# Nanobody substitutions against a ribonuclease P protein component

The target was the ribonuclease P protein component from Bacteroidales bacterium.

Target sequence: MDFGFPKHEKVCFKKDIDALLESGDVVFRYPLRVLYRNNTGSECHRALFTVPKKSFKRAVVRNLLKRRMREAYRHLKHLLGGEPFCDLMFIYVAKEIKDYGSIFSKMGEILVKIAGSGTKGNDLPAADAAEVL

Starting nanobody, numbered sequentially along the chain: EVQLVESGGGQVETGGSLRLSCQASGSTSSIRAYAWFRQRPGKEREFVATINLRTGEATYGSSVKGRFTISRDNAKSTVYLQMNSLKPEDTAVYYCYARARSSVSWGQGTQVTVSS

Here is the predicted structure of the unmutated complex.
Amino acid sequence: MDFGFPKHEKVCFKKDIDALLESGDVVFRYPLRVLYRNNTGSECHRALFTVPKKSFKRAVVRNLLKRRMREAYRHLKHLLGGEPFCDLMFIYVAKEIKDYGSIFSKMGEILVKIAGSGTKGNDLPAADAAEVL
Amino acid sequence: EVQLVESGGGQVETGGSLRLSCQASGSTSSIRAYAWFRQRPGKEREFVATINLRTGEATYGSSVKGRFTISRDNAKSTVYLQMNSLKPEDTAVYYCYARARSSVSWGQGTQVTVSS
């Protein structure tokens, strides 16, 4: 049963989680830290959402934050497009509860950066270089 | 491949409006989404808006929600950003982004300057 995030789009095998933790590339946009691997063995993009128990002891709060991240991802994952398919681990790193809008905005920035790392296309003019020039 | 060209930037007074355009060319039938990003002086690039071409859903960054509207004209392979109630903080280079089936593309950017 789909609840807005299909099971086949979840990272659930220990080897894939271990690969993310050991060798994943990192993108950071507070309050989100994201580990990712461009993984050509999968048939789709797959994601895992984590909220550290040490940061939020109440499960209802952790589930709220996970739900906000999943919902933002569902609406924005189209920015990743098709191949190369990747595995992603989203880690909530703030100590305070951020609203959906701020999580959503940072998710968009993260997904576009990840999409650019694994695909062909024209290069974005370097943001610092464009401003200096 | 897809190429993107932004236009419509310029100088406007606080409270004014501008409409940015981004015309796509090349393999435009493969485009699945458009987005706008901006980079303010001395800041990291930030998300402004996106539109999902499969669903038609538009979504916005919190700093522009309610003031900016993304839209598209699929026949012209063009995406727009209507910017209303402009503030000096909206001064930035605005970049168009397209996600195609197997590629991503960025435009070269267009400058928007909002004066007091």
């Amino acid at each position: 049963m789909d609840f807005g995030f299909p099971k086949h789009e979840k990272v659930c095998f220990k080897k894939d989680i271990d690969a993310l933790l050991e060798s994943g590339d990192v993108v950071f946009r507070y309050p989100l830290r994201v580990l990712y691997r461009n993984n050509t063995g999968s048939e789709c993009h797959r994601a895992l959402f984590t909220v550290p128990k040490k940061s939020f002891k109440r499960a209802v709060v952790r589930n709220l934050l996970k739900r906000r991240m999943r919902e933002a991802y569902r609406h924005l994952k189209h920015l990743l497009g098709g191949e190369p398919f990747c595995d992603l681990m989203f880690i909530y790193v703030a100590k305070e509860i951020k609203d959906y809008g701020s999580i959503f905005s940072k998710m968009g920035e993260i997904l576009v950066k990840i999409a650019g790392s694994g695909t062909k296309g024209n290069d974005l003019p370097a943001a610092d270089a464009a401003e200096v020039l | 491949e897809v190429q993107l060209v932004e236009s419509g930037g310029g100088q406007v007074e606080t409270g004014g409006s501008l409409r940015l355009s981004c015309q796509a060319s090349g393999s435009t039938s493969s485009i699945r989404a458009y987005a706008w990003f901006r980079q303010r002086p001395g800041k990291e690039r930030e998300f402004v808006a996106t539109i999902n071409l499969r669903t038609g859903e538009a979504t916005y960054g919190s700093s522009v929600k309610g003031r900016f509207t993304i839209s598209r004209d699929n026949a012209k392979s063009t995406v727009y950003l209507q910017m209303n109630s402009l503030k000096p903080e909206d001064t930035a280079v605005y970049y168009c982004y397209a996600r195609a089936r197997s590629s991503v593309s960025w435009g070269q950017g267009t400058q928007v300057t909002v004066s007091s």

All structures and changes in binding described here were predicted by computation, and none was observed experimentally.

## Round 1: A35P and S102N

With A35P in CDR1 and S102N in CDR3, predicted affinity was much lower. Binder A35 had grazed target L79, and binder S102 had been marginally near target E83 and T119. The variant could not be placed reliably on the target. Proline may have distorted the strand, but the two effects were not separated.

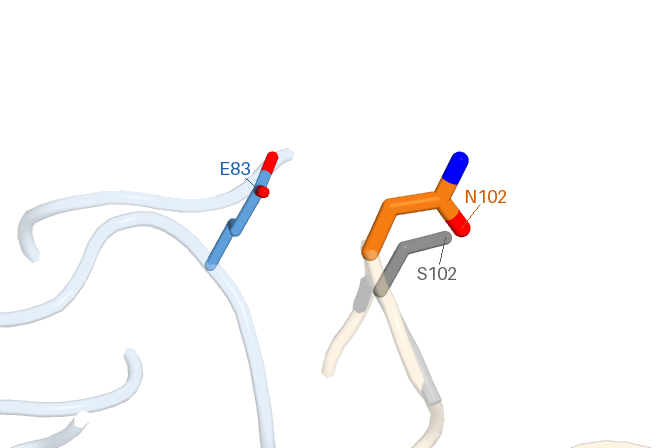
S102N beside target E83, with the old side chain in gray, the new one in orange and target residues in blue. Throughout, dashed lines are the polar contacts of just the one model drawn; the text counts only contacts that most of the models share.

## Round 2: Y97A and S103T

The CDR3 substitutions Y97A and S103T were predicted to be strongly deleterious. Binder Y97 had packed against target L79 and V112 and hydrogen-bonded to the L79 backbone, whereas S103 had only brushed target T119 and K120. No dependable complex emerged. Removing a ring from a hydrophobic patch was a plausible cause, although Y97A was not tested alone.

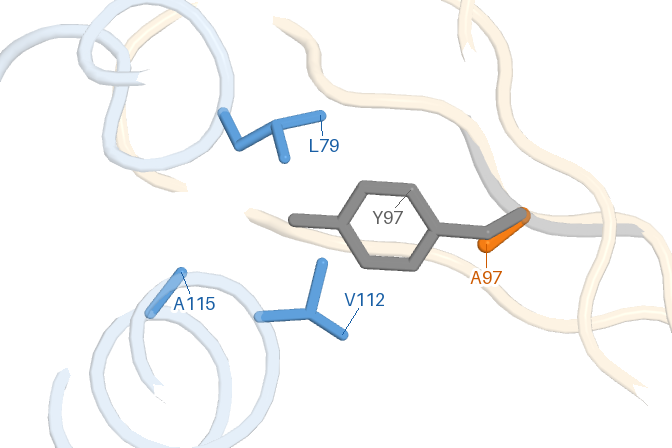
Y97A with target L79, V112 and A115, the variant overlaid on the earlier design's pose.

## Round 3: T59S and R99W

Computed binding went down sharply with T59S in CDR2 and R99W in CDR3. Binder T59 had rested on target F104. Binder R99 had lain along target L79, L80 and G81, donating hydrogen bonds to the backbone of L80 and E83. A rigid indole might not reproduce that arrangement, and the variant's binding mode was unresolved.

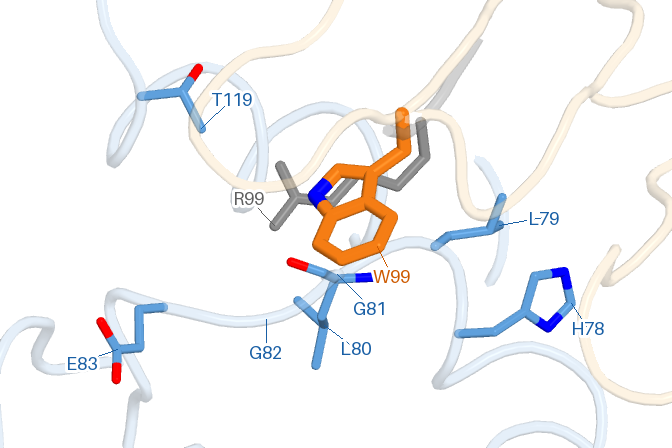
R99W near target H78, L79, L80, G81, G82 and E83.

## Round 4: A33W and S102K

A33W in CDR1 with S102K in CDR3 came out far behind in the prediction. The binder's small A33 had sat against target H78, while its S102 was peripheral. Tryptophan may have crowded the histidine, but without a trustworthy model of the complex, an effect of the lysine could not be excluded.

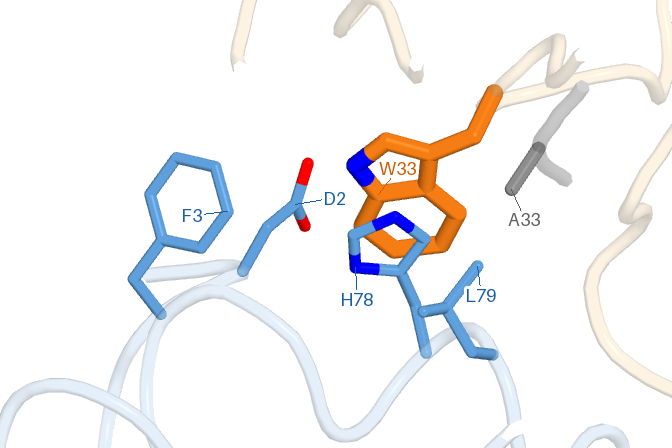
A33W with target D2, F3, H78 and L79.

## Round 5: Y97W and V104D

Y97W and V104D, both in CDR3, were predicted to be roughly neutral. Binder W97 still covered target L79 and V112 but lacked the tyrosine's hydrogen bond. Binder D104 exchanged packing on target A115 for a hydrogen bond to T119. Elsewhere, binder R99 gained a hydrogen bond to the target A115 backbone, and R45 left target L124. Gains and losses may have balanced, and the starting sequence remained the working design.

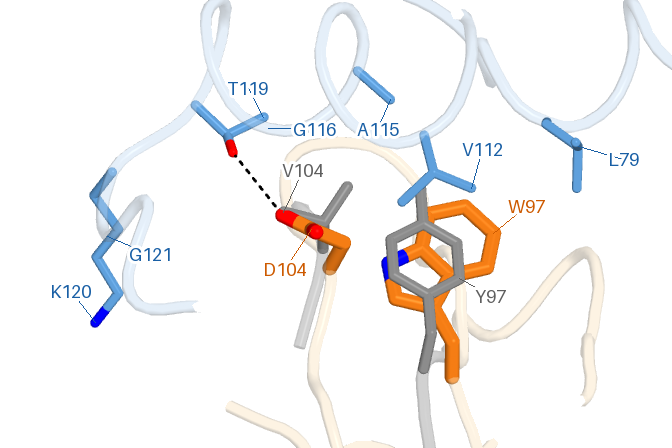
Y97W and V104D with target L79, V112, A115, G116 and T119.

## Round 6: T50N and S102E

Predicted affinity was far lower after T50N in CDR2 and S102E in CDR3. Binder T50 had hydrogen-bonded to target H78, and S102 had lain near target E83. The variant found no credible placement. Asparagine might have misaligned the hydrogen bond, or glutamate might have repelled E83.

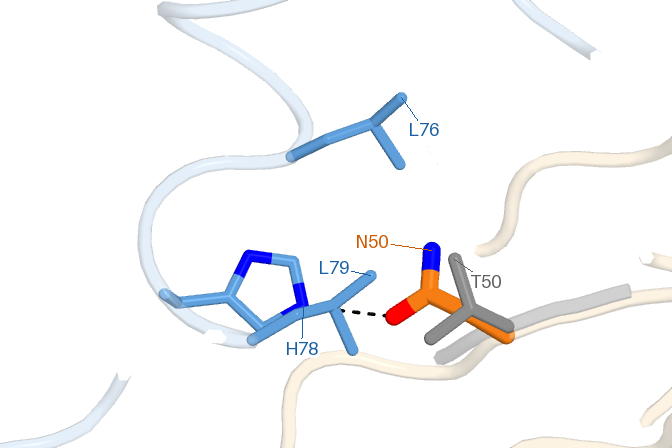
T50N beside target L76, H78 and L79.

## Round 7: A58P and S102F

Computed binding went up with A58P in CDR2 and S102F in CDR3, and this variant became the working design. Binder residue 58 made no persistent target contact before or after, and F102, like the serine, only skimmed target E83 and T119. Packing on target H78 passed from binder A33 to T50. Binder E57 lost its hydrogen bond to target H75, and R99 its packing on target L79. These contacts did not explain the gain, which may have reflected loop conformation.

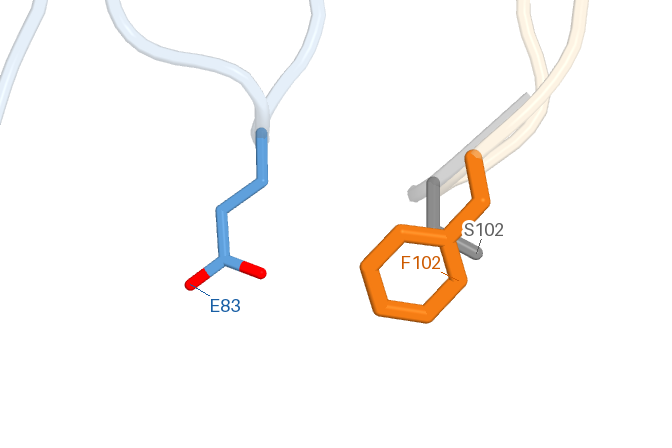
S102F next to target E83.

## Round 8: R101H and S103H

The CDR3 pair R101H and S103H came out about level with the working design in the prediction. Binder residue 101 stayed at the fringe of target G82 and E83. Binder H103 packed against target K120, where serine had only grazed T119. The added contact brought no evident net benefit, and the pair was not kept.

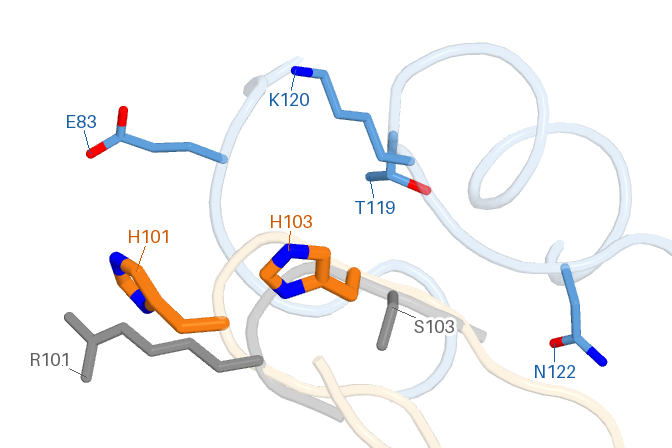
R101H and S103H with target E83, T119, K120 and N122.

## Round 9: F102G and V104F

F102G and V104F in CDR3 were predicted to be deleterious. Binder G102 remained peripheral. Where valine had touched target A115, the binder's new F104 spread over target G116, T119, K120 and G121 and formed a main-chain hydrogen bond with K120. However, binder Y97 lost its hydrogen bond to target L79, and binder E44 approached the like-charged target E109. That repulsion, or a loop loosened by glycine, may have outweighed the added packing.

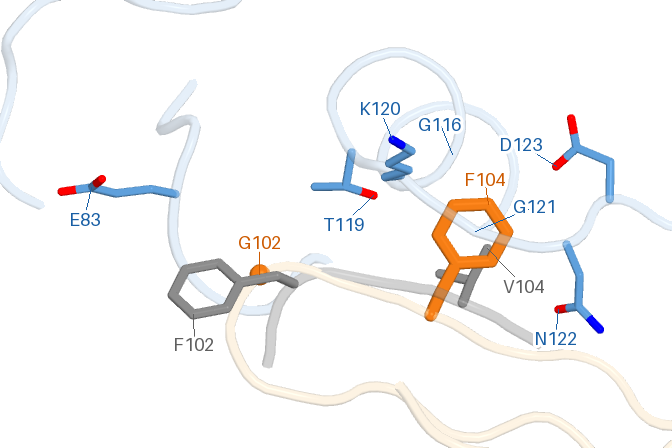
F102G and V104F near target E83, G116, T119, K120 and G121.

## Round 10: F102M and S103W

With F102M and S103W in CDR3, predicted affinity was lower. Binder M102 packed against target E83 more than phenylalanine had, W103 made only glancing contact with target T119 and K120, and R99 regained target L79. The contacts offered no clear explanation, and the working design kept F102.

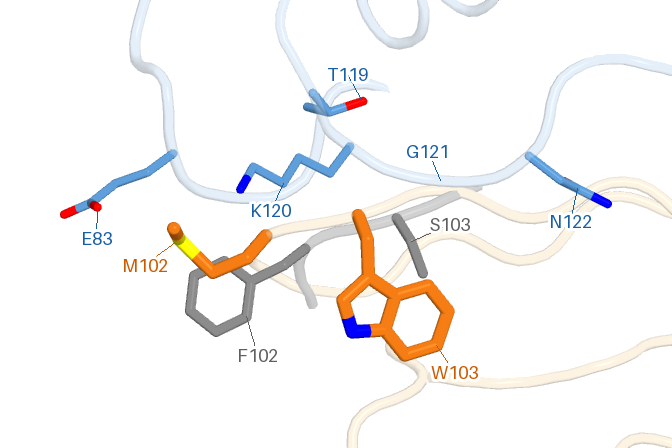
F102M and S103W with target E83, T119, K120 and G121.

## Round 11: T59G

T59G in CDR2 came out ahead in the prediction and entered the working design. Threonine had packed against target H75 and F104, whereas glycine scarcely reached F104. Binder E57 recovered its hydrogen bond to target H75. Framework F47 moved off target L76, took over target G108 from binder F37 and gained a backbone hydrogen bond to target E109. Removing the side chain may have let the nanobody settle better against the helices, despite a lost salt bridge between binder E44 and target K106.

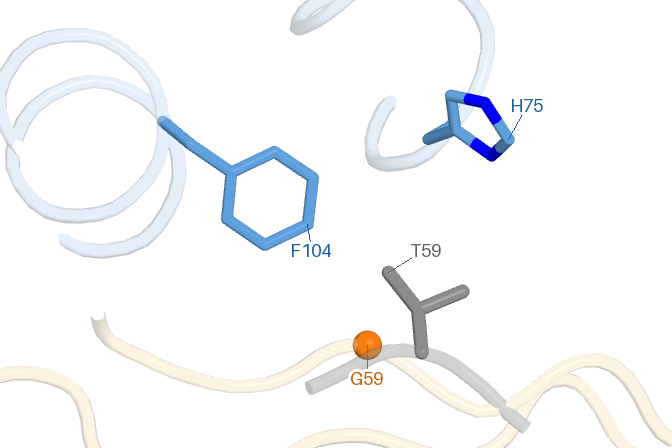
T59G facing target H75 and F104.

## Round 12: N52Q

Computed binding went down steeply with N52Q in CDR2. Both amides packed against target H78, so the contacts did not account for the drop. The extra methylene may have fitted poorly beside the imidazole.

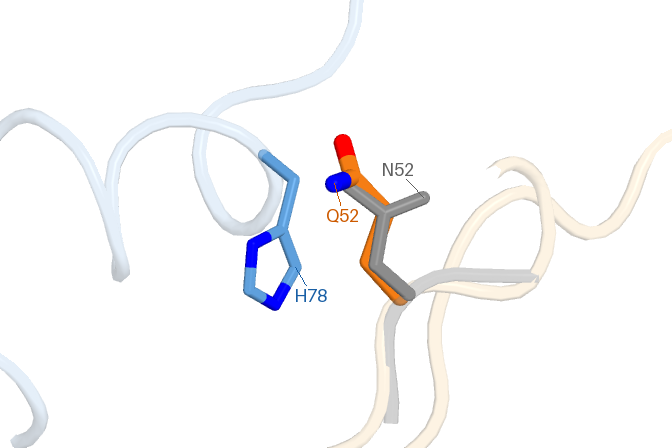
N52Q beside target H78.

## Round 13: A35F

A35F in CDR1 was predicted to be strongly deleterious. Alanine had lightly touched target L79, and the phenylalanine variant gave no reliable complex. The position probably had little room for a ring, even beside a hydrophobic target residue.

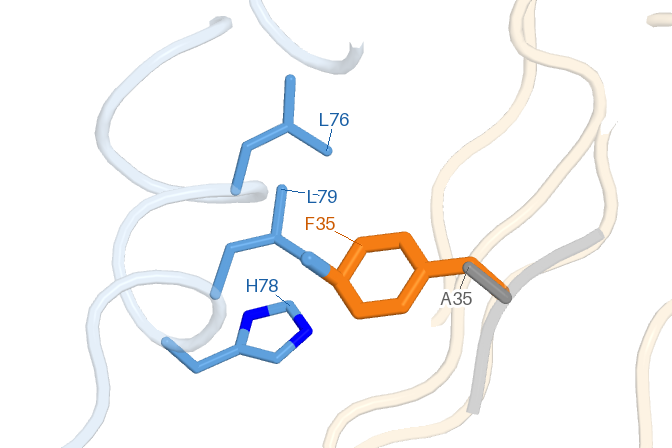
A35F near target L76, H78 and L79.

## Round 14: R99W

R99W in CDR3, now on its own, came out far behind in the prediction. Arginine had packed along target L80 and G81 and hydrogen-bonded to the L80 backbone. As in round 3, the variant's placement was uncertain, suggesting that this helix end suited a slender, flexible, cationic side chain better than a broad ring.

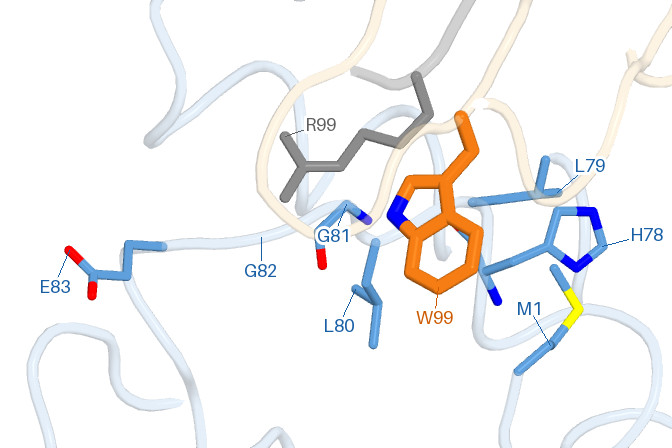
R99W with target H78, L79, L80, G81, G82 and E83.

## Round 15: R99K and S105V

Predicted affinity was higher with R99K and S105V in CDR3, and both were kept. Binder K99 packed against target A115, giving up arginine's contacts with L80 and G81. Binder S105 had brushed target N122, whereas V105 had no lasting contact. Binder A33 gained packing on target L79 and T50 on target H78, while V104 shifted from target A115 to G116. The arginine's hydrogen bond thus appeared dispensable, although neither substitution could be credited alone.

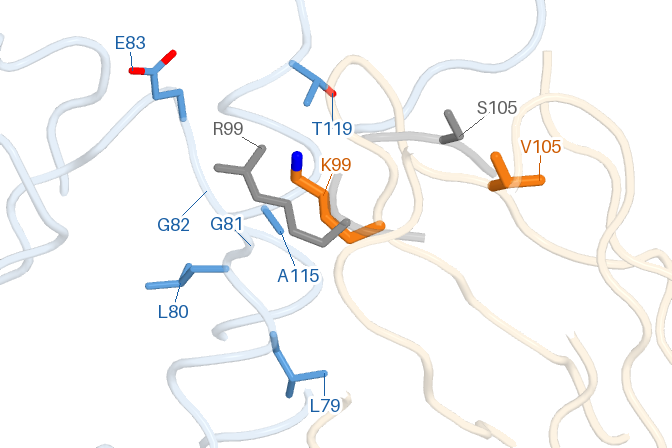
R99K and S105V with target L80, G81, E83, A115 and T119.

## Final design and target preferences

The best design carried A58P, T59G, R99K, S102F and S105V. Its predicted affinity was much higher than that of the start, and its interface was modelled with confidence.

Final sequence: EVQLVESGGGQVETGGSLRLSCQASGSTSSIRAYAWFRQRPGKEREFVATINLRTGEPGYGSSVKGRFTISRDNAKSTVYLQMNSLKPEDTAVYYCYAKARFSVVWGQGTQVTVSS

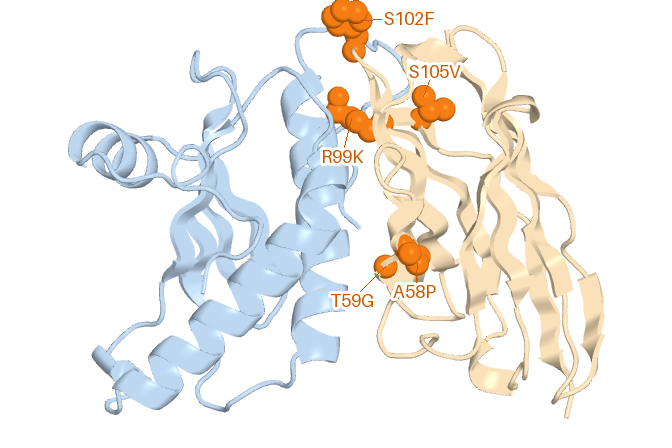
The final complex, with the target in pale blue, the binder in pale orange and side chains differing from the start as orange spheres.

The predictions favored aromatic side chains against the target helix bearing F104, G108, E109 and V112. Binder F47 covered target F104 and G108, while F37, Y97 and W106 converged on target V112. Tryptophan at binder position 97 was tolerated in one pairing. At the neighboring helix, the favored design used polar residues, with binder T50 and N52 at target H78 and binder E57 at target H75.

The predictions also favored small residues at binder positions 33 and 35 near target L79, glycine at 59, and a flexible basic residue at 99. P58 with F102, and K99 with V105, were supported only as pairs. The clearest substitutions to avoid were A35F, N52Q and R99W, each strongly deleterious alone in the prediction. Extra CDR3 contacts around target E83 and T119 to G121 brought no computed gain in the combinations tried.